# Side-chain swaps in a minibinder against a DUF488 family protein

A methionine on a helix marks the binding site of this DUF488 family protein from Lactobacillaceae, with two alanines further along and an acidic loop just before it. Every structure and binding outcome described here is a model's prediction, not a measurement.

Target: MVYMVKIERIYGTESKGYRILIDSLWPRGVSKEKAAIDLWAKDIAPSADLRKQFYDHDIDEMAFRAIYLTELSSNPASKDFLQTLRDHEDSVLLYAAKDDHENNAKVLADYLKRQGFDFSKNEPEKEPDKDDQESKI

Starting 92-residue minibinder: SEEKKEREKIIEKFIELLEENKKFLDPKDIEEVKKYLKKYKDDKEAIKFVGNAVKDIEFVLKNGLPDEQLKTFLQQKLLSVLDEFKKKEKKQ

The two are predicted to dock like this:
């Protein structure tokens, strides 16, 4: 079975559905009332130590991806998160910042694809080696 | 010089990491990168890239990844280093 998911930046989006924030921290300047978040899935975000290493440029994207995929696979919260996505036909995954959190979202999307989910047209970019997916029709 | 000794240590460490993990890697790719390391041992930019790969590999190994994830990462990292050497070769 293929489960369809949207993944978008939280700023400027009005997509309907079951709205899930996937960041570890609540985005600054985002009203809880206006954001209409149904679930804050902070427990599946990259660990603090992993984020620090990547944001400080101590490791590259390949190392970040390898470790975050492993965190997702061993994290008990991932099982509940996957079940939540299966329970909702129109889940929208939301992330805040373009730079650092977009990399988190790309890796999470890859993890979810391996779990049988498919994504609509707003999937985060994996570039630099896949910029052609930024062509937003 | 101290810079030359540092580059030699980086090369030695990279080769050590590849040999210790060779069960995950294509022997032809290991042989190919060893040839590039010898050819470009005095190229500061190239060995800096190898040094960054060493740092990434060491960090990943400390995290104790399952074999499948470790295999994928190591294969991708080795190919990335080979690609950088091939780019340098084309610029000649």
């Amino acid at each position: 079975m293929v489960y369809m998911v949207k993944i978008e930046r939280i700023y400027g989006t009005e997509s309907k559905g079951y709205r899930i924030l996937i960041d570890s921290l609540w985005p600054r300047g985002v009203s809880k009332e206006k954001a209409a978040i149904d679930l804050w899935a902070k427990d599946i975000a990259p660990s603090a130590d992993l984020r620090k290493q990547f944001y400080d440029h101590d490791i590259d994207e390949m190392a970040f991806r390898a470790i975050y995929l492993t965190e997702l696979s061993s994290n008990p919260a991932s099982k509940d998160f996957l079940q939540t996505l299966r329970d909702h036909e129109d889940s929208v995954l939301l992330y805040a910042a373009k730079d650092d959190h977009e990399n988190n979202a790309k890796v999470l999307a890859d993890y979810l694809k391996r779990q049988g989910f498919d994504f609509s047209k707003n999937e985060p970019e994996k570039e630099p080696d896949k910029d052609d997916q930024e062509s937003k029709i | 010089s101290e810079e030359k000794k540092e580059r030699e240590k980086i090369i030695e460490k990279f080769i050590e990491l590849l040999e210790e993990n060779k069960k995950f890697l294509d022997p032809k790719d290991i042989e190919e990168v060893k040839k590039y390391l010898k050819k470009y041992k005095d190229d500061k930019e190239a060995i800096k890239f190898v040094g960054n790969a060493v740092k990434d590999i060491e960090f990943v190994l400390k995290n104790g990844l399952p074999d499948e994830q470790l295999k994928t990462f190591l294969q991708q990292k080795l190919l990335s280093v080979l690609d950088e050497f091939k780019k340098k070769e084309k610029k000649q």

The binder meets the site through helix 3, helix 4 and the loop between them. Every swap is made in the binder, and each trial is built on and compared with the best design so far.

## Trial 1: p.Gln76Val

Valine for Gln76 in helix 4 gives a predicted loss. The glutamine grazes target Met62, whereas the variant cannot be placed with confidence. Valine's β-branched side chain may suit the helix poorly. Gln76 stays.

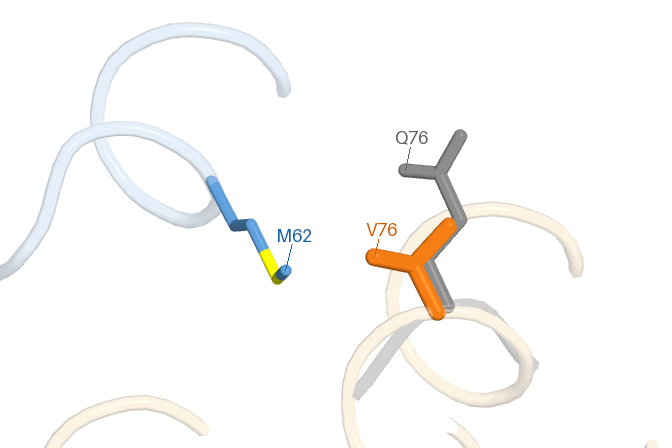
p.Gln76Val is overlaid on the earlier pose near target Met62, with the old side chain gray, the new one orange and target residues blue. Throughout, dashed lines are the polar contacts of just the one model drawn; the discussion ignores those that don't recur across predictions.

## Trial 2: p.Thr72Glu

Replacing Thr72 in helix 4 with glutamate has a positive predicted effect. Threonine makes no steady contact, while the longer glutamate just reaches target Arg65. Opposite charges may help, although the contact is faint. Glu72 is carried forward.

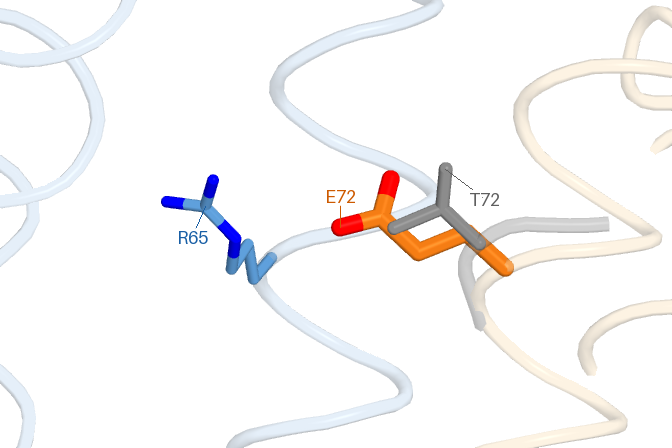
p.Thr72Glu is shown with target Arg65.

## Trial 3: p.Glu72Pro

With proline in place of Glu72, the design ranks far worse. The light contact with target Arg65 gives way to an uncertain binding arrangement. Proline lacks a backbone amide hydrogen and probably disrupts helix 4. The swap is dropped.

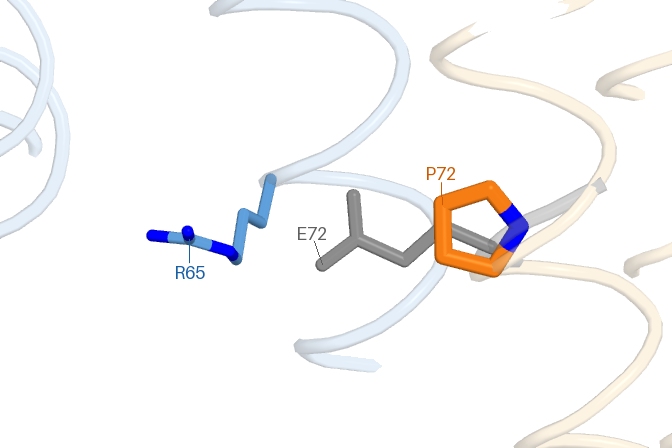
p.Glu72Pro is overlaid on the earlier pose near target Arg65.

## Trial 4: p.Ser80Asn

Asparagine for Ser80 in helix 4 leaves the prediction essentially unchanged. Both small polar residues rest against target Met62, so the amide appears to add little. Ser80 remains.

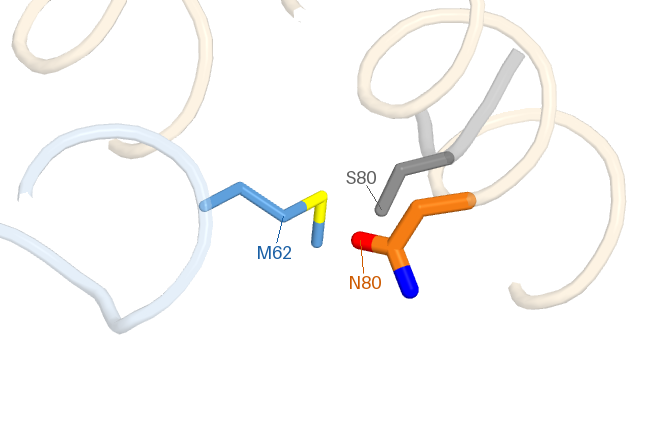
p.Ser80Asn is shown with target Met62.

## Trial 5: p.Asp56Arg, p.Pro66Ser and p.Gln69Tyr

Together, p.Asp56Arg in helix 3, p.Pro66Ser in the loop and p.Gln69Tyr in helix 4 bring a large predicted loss. Beforehand, Asp56 hydrogen-bonds to the backbone of target Asp60, Pro66 lies against target Thr70, and Gln69 brushes target Ala66, Leu69, Thr70 and Arg114. The variant has no reliable placement. Added bulk or a looser loop could be responsible, but no single swap can be blamed, and none is kept.

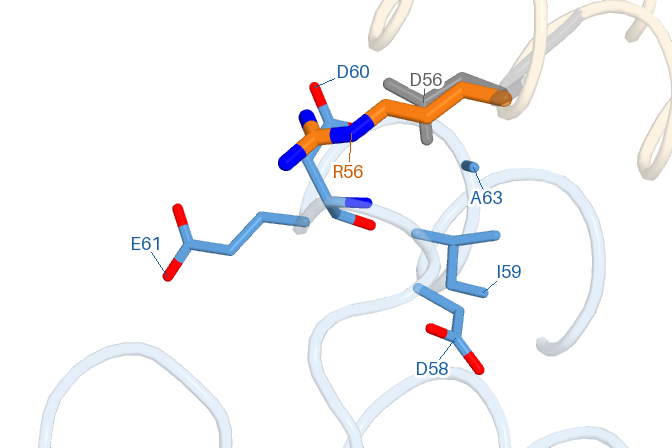
p.Asp56Arg is overlaid on the earlier pose near target Asp58, Ile59, Asp60, Glu61 and Ala63.

## Trial 6: p.Val60Leu

Leucine at Val60 in helix 3 makes the design much less likely to bind, by the model. Valine nestles against target Ala63 and Ile67, but with leucine the complex becomes uncertain. Both are hydrophobic, which suggests a space too tight for the longer side chain. Val60 stays.

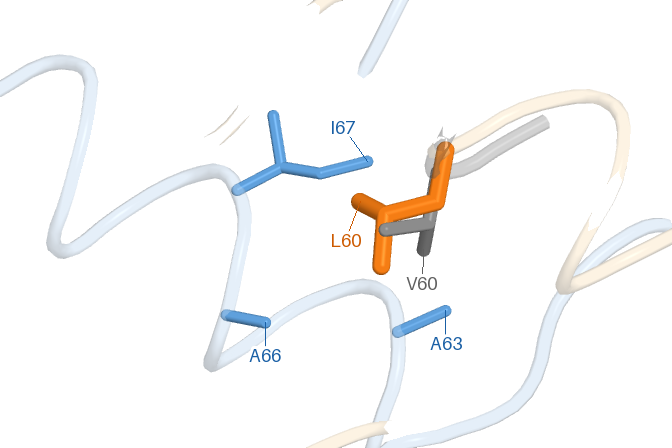
p.Val60Leu is overlaid on the earlier pose near target Ala63, Ala66 and Ile67.

## Trial 7: p.Glu72Gln

Exchanging Glu72 for glutamine ranks about the same. A faint contact with target Arg65 is traded for one with target Arg114. At this stage, length or helix preference may matter more than charge. Glu72 is retained.

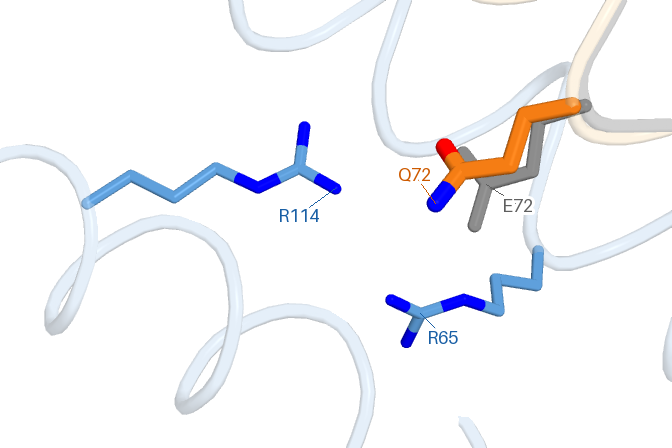
p.Glu72Gln is shown with target Arg65 and Arg114.

## Trial 8: p.Phe59Tyr

Tyrosine for Phe59 in helix 3 yields a predicted gain. The ring keeps its contacts with target Gln53, Ile59 and Ile67, and the new hydroxyl hydrogen-bonds to target Asp49. Adding a polar partner without sacrificing packing is the likely benefit. Tyr59 joins the best design so far.

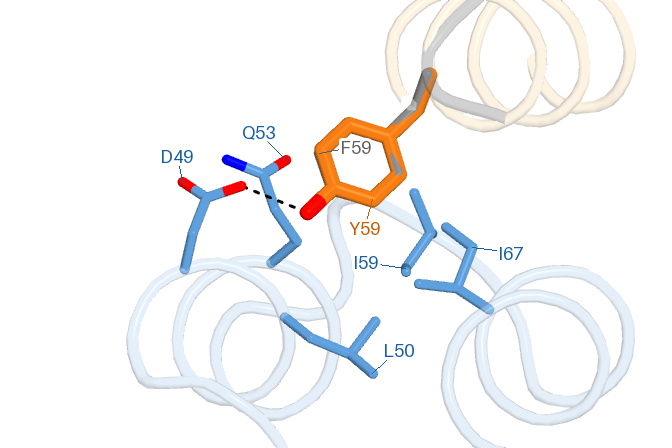
p.Phe59Tyr is shown with target Asp49, Leu50, Gln53, Ile59 and Ile67.

## Trial 9: p.Gln76His

The predicted effect of histidine at Gln76 is negative. Like glutamine, it only skims target Met62, and binder Pro66 loses its contact with target Thr70. Since valine also fares worse, this position may prefer a flexible, unbranched side chain. Gln76 stays.

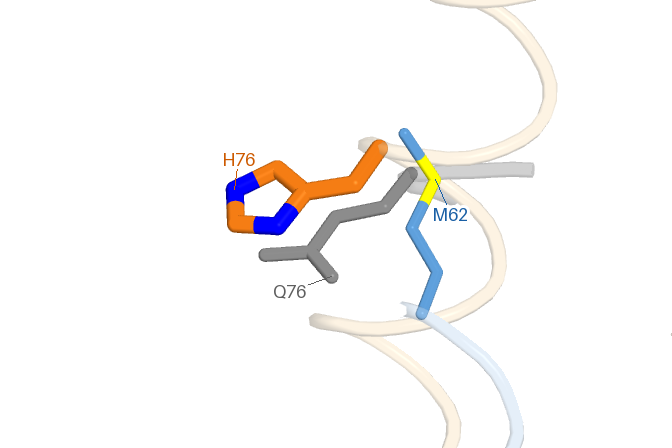
p.Gln76His is shown with target Met62.

## Trial 10: p.Gln69His

Histidine in place of Gln69 ranks better. Glutamine makes only glancing contacts with target Ala66, Leu69, Thr70, Ser73 and Arg114. Histidine settles against target Leu69 and Thr70 and hydrogen-bonds to that threonine. Its compact polar ring seems to suit a surface offering both a nonpolar side chain and a hydroxyl. His69 is carried forward.

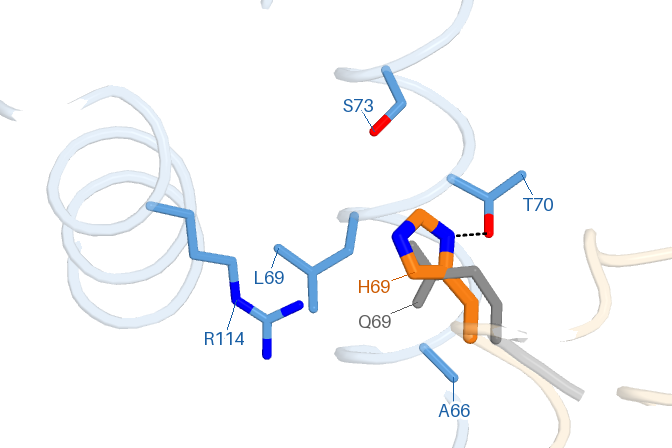
p.Gln69His is shown with target Ala66, Leu69, Thr70, Ser73 and Arg114.

## Trial 11: p.Lys77Val

A large predicted loss follows the swap of Lys77 in helix 4 for valine. Lysine forms a salt bridge with target Asp60, whereas the short, uncharged valine lies against target Met62. Binder His69 also loses its hydrogen bond to target Thr70. The nonpolar contact apparently cannot replace these polar ones, and Lys77 stays.

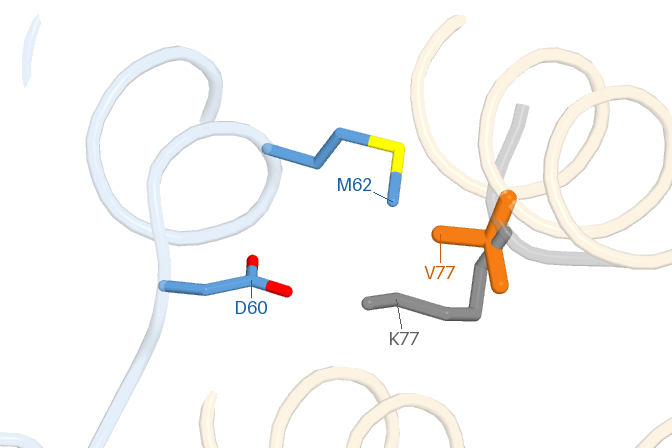
p.Lys77Val is shown with target Asp60 and Met62.

## Trial 12: p.Leu65Tyr

Tyrosine at Leu65 in the loop ranks far worse. Leucine fits against target Ala66 and Thr70, while tyrosine merely grazes the threonine. Binder Val60 gains a contact with target Ala66, and the hydrogen bond from binder His69 moves from target Thr70 to Ser73. The larger ring seems to unsettle the local fit, so Leu65 is kept.

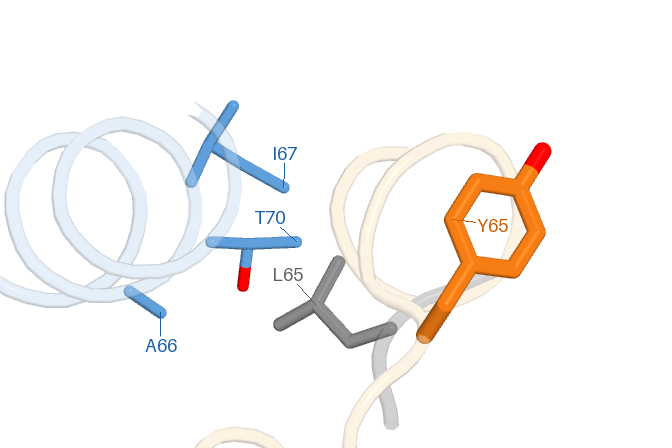
p.Leu65Tyr is shown with target Ala66, Ile67 and Thr70.

## Trial 13: p.Glu72Thr

Returning Glu72 to threonine has a strongly negative predicted effect. In the best design so far, the glutamate now forms salt bridges with target Arg65 and Arg114. With threonine, the model finds no convincing placement. Reach and charge may both contribute, although glutamine's earlier tie cautions against crediting charge alone. Glu72 stays.

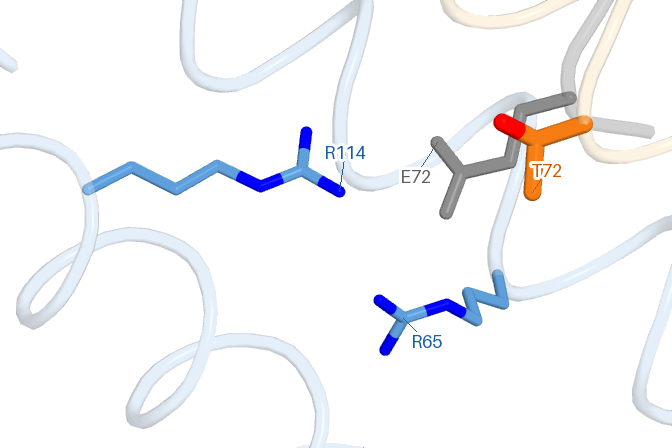
p.Glu72Thr is shown with target Arg65 and Arg114.

## Trial 14: p.Asp56Lys

Lysine for Asp56 leaves the design far less likely to bind, by the model. Aspartate sits against target Asp60 and Ala63 and hydrogen-bonds to the Asp60 backbone, despite the like charges. The lysine variant cannot be positioned reliably. A short side chain that reaches the backbone may matter more here than an opposite charge. The swap is rejected.

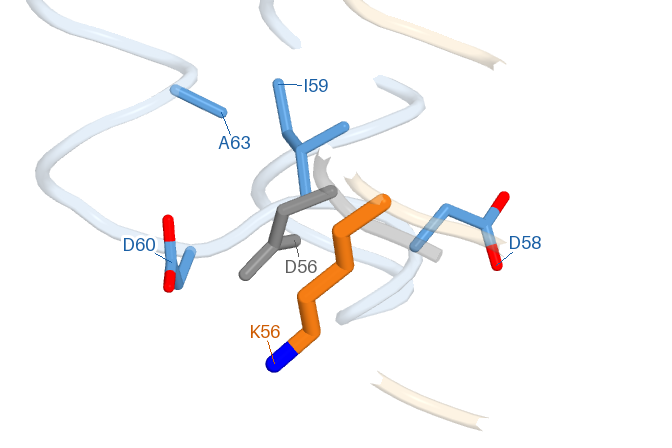
p.Asp56Lys is overlaid on the earlier pose near target Asp58, Ile59, Asp60 and Ala63.

## Trial 15: p.Lys22Arg, p.Asp56Asn and p.Gly64Asn

Combining p.Lys22Arg in helix 1, p.Asp56Asn in helix 3 and p.Gly64Asn in the loop produces a predicted gain. Positions 22 and 64 have no steady target contact before or after. Asn56 preserves the hydrogen bond to the target Asp60 backbone, sheds the like charge, and touches target Ile59 as well as Asp60 and Ala63.

Elsewhere, binder Glu68 gains a salt bridge with target Arg114, binder Ser80 hydrogen-bonds to the target Ser135 backbone, and binder Val60 loses contact with target Ile67. Relief of repulsion is plausible, but no swap is tested alone. All three are carried forward.

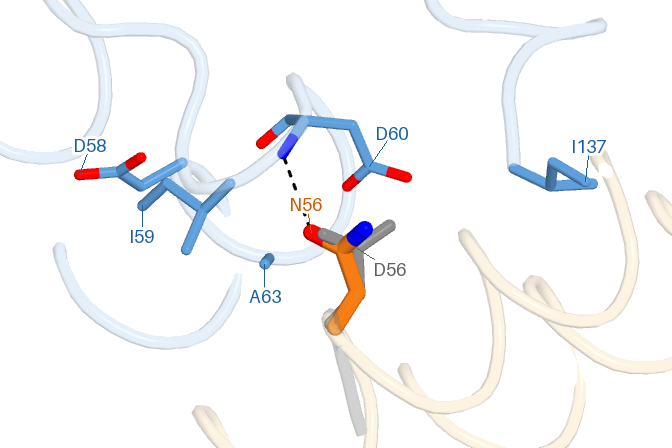
p.Asp56Asn is shown with target Asp58, Ile59, Asp60, Ala63 and Ile137.

## Trial 16: p.Val50Ala

Alanine for Val50 in helix 3 has a neutral predicted effect. Valine's slight contact with target Ile137 disappears, as does the hydrogen bond from binder Ser80 to target Ser135. Neither seems important, and Val50 remains.

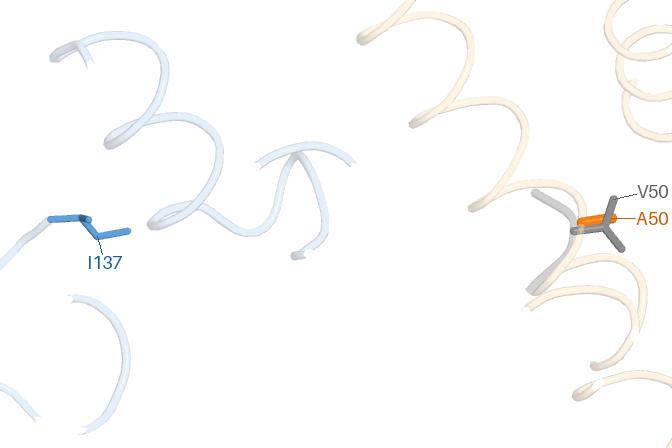
p.Val50Ala is shown with target Ile137.

## Trial 17: p.Lys87Gln

Glutamine at Lys87 in helix 4 leaves the ranking about level. Neither residue contacts the target steadily. The bond from binder Ser80 to target Ser135 again vanishes at no evident cost. Lys87 stays.

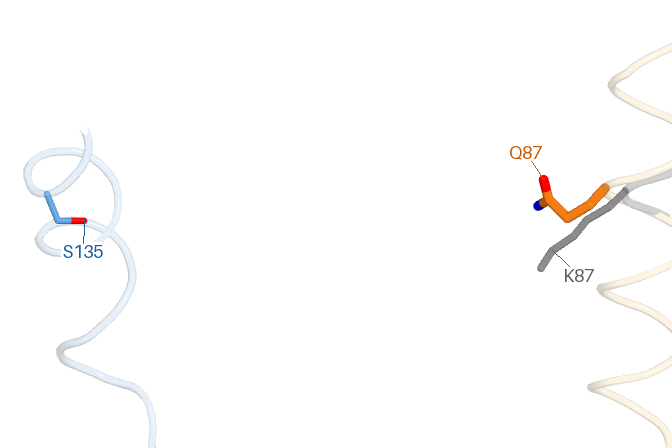
p.Lys87Gln is shown with target Ser135.

## The final design

The best design overall comes from trial 15 and carries p.Lys22Arg, p.Asp56Asn, p.Phe59Tyr, p.Gly64Asn, p.Gln69His and p.Thr72Glu. It ranks far better than the start, and its predicted interface is confident.

Final sequence: SEEKKEREKIIEKFIELLEENRKFLDPKDIEEVKKYLKKYKDDKEAIKFVGNAVKNIEYVLKNNLPDEHLKEFLQQKLLSVLDEFKKKEKKQ

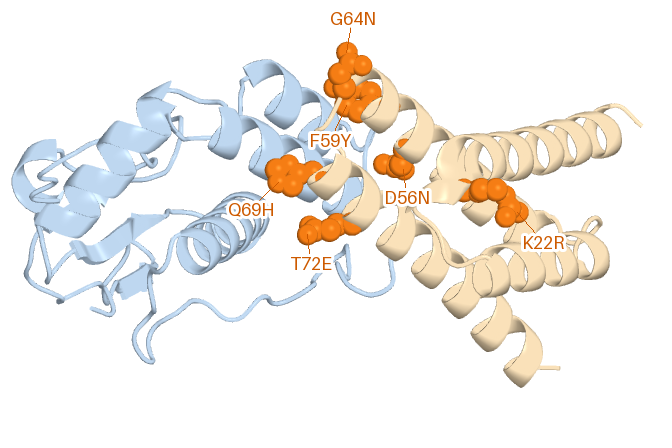
The final complex has the target in pale blue, the binder in pale orange and side chains that differ from the start as orange spheres.

## What the target wants from a binder

The predictions favor close nonpolar packing along the target helix spanning Met62 to Thr70. Binder Val60 covers target Ala63, Leu65 covers target Ala66 and Thr70, and the untested Phe73 lies across target Met62, Ala63 and Ala66.

Around this patch, they favor polar groups with the right reach. Binder position 59 suits an aromatic ring with a hydroxyl for target Asp49, position 69 a histidine for target Thr70, and position 72 a long polar side chain, here glutamate, for target Arg65 and Arg114. Target Asp60 is best met by lysine at binder position 77 and a short hydrogen-bonding residue at 56.

The predictions argue against enlarging binder Val60 or Leu65, a long basic residue at 56, proline or threonine at 72, valine or histidine at 76, and giving up the Lys77 salt bridge. The swaps tried at binder positions 50, 80 and 87 make little predicted difference.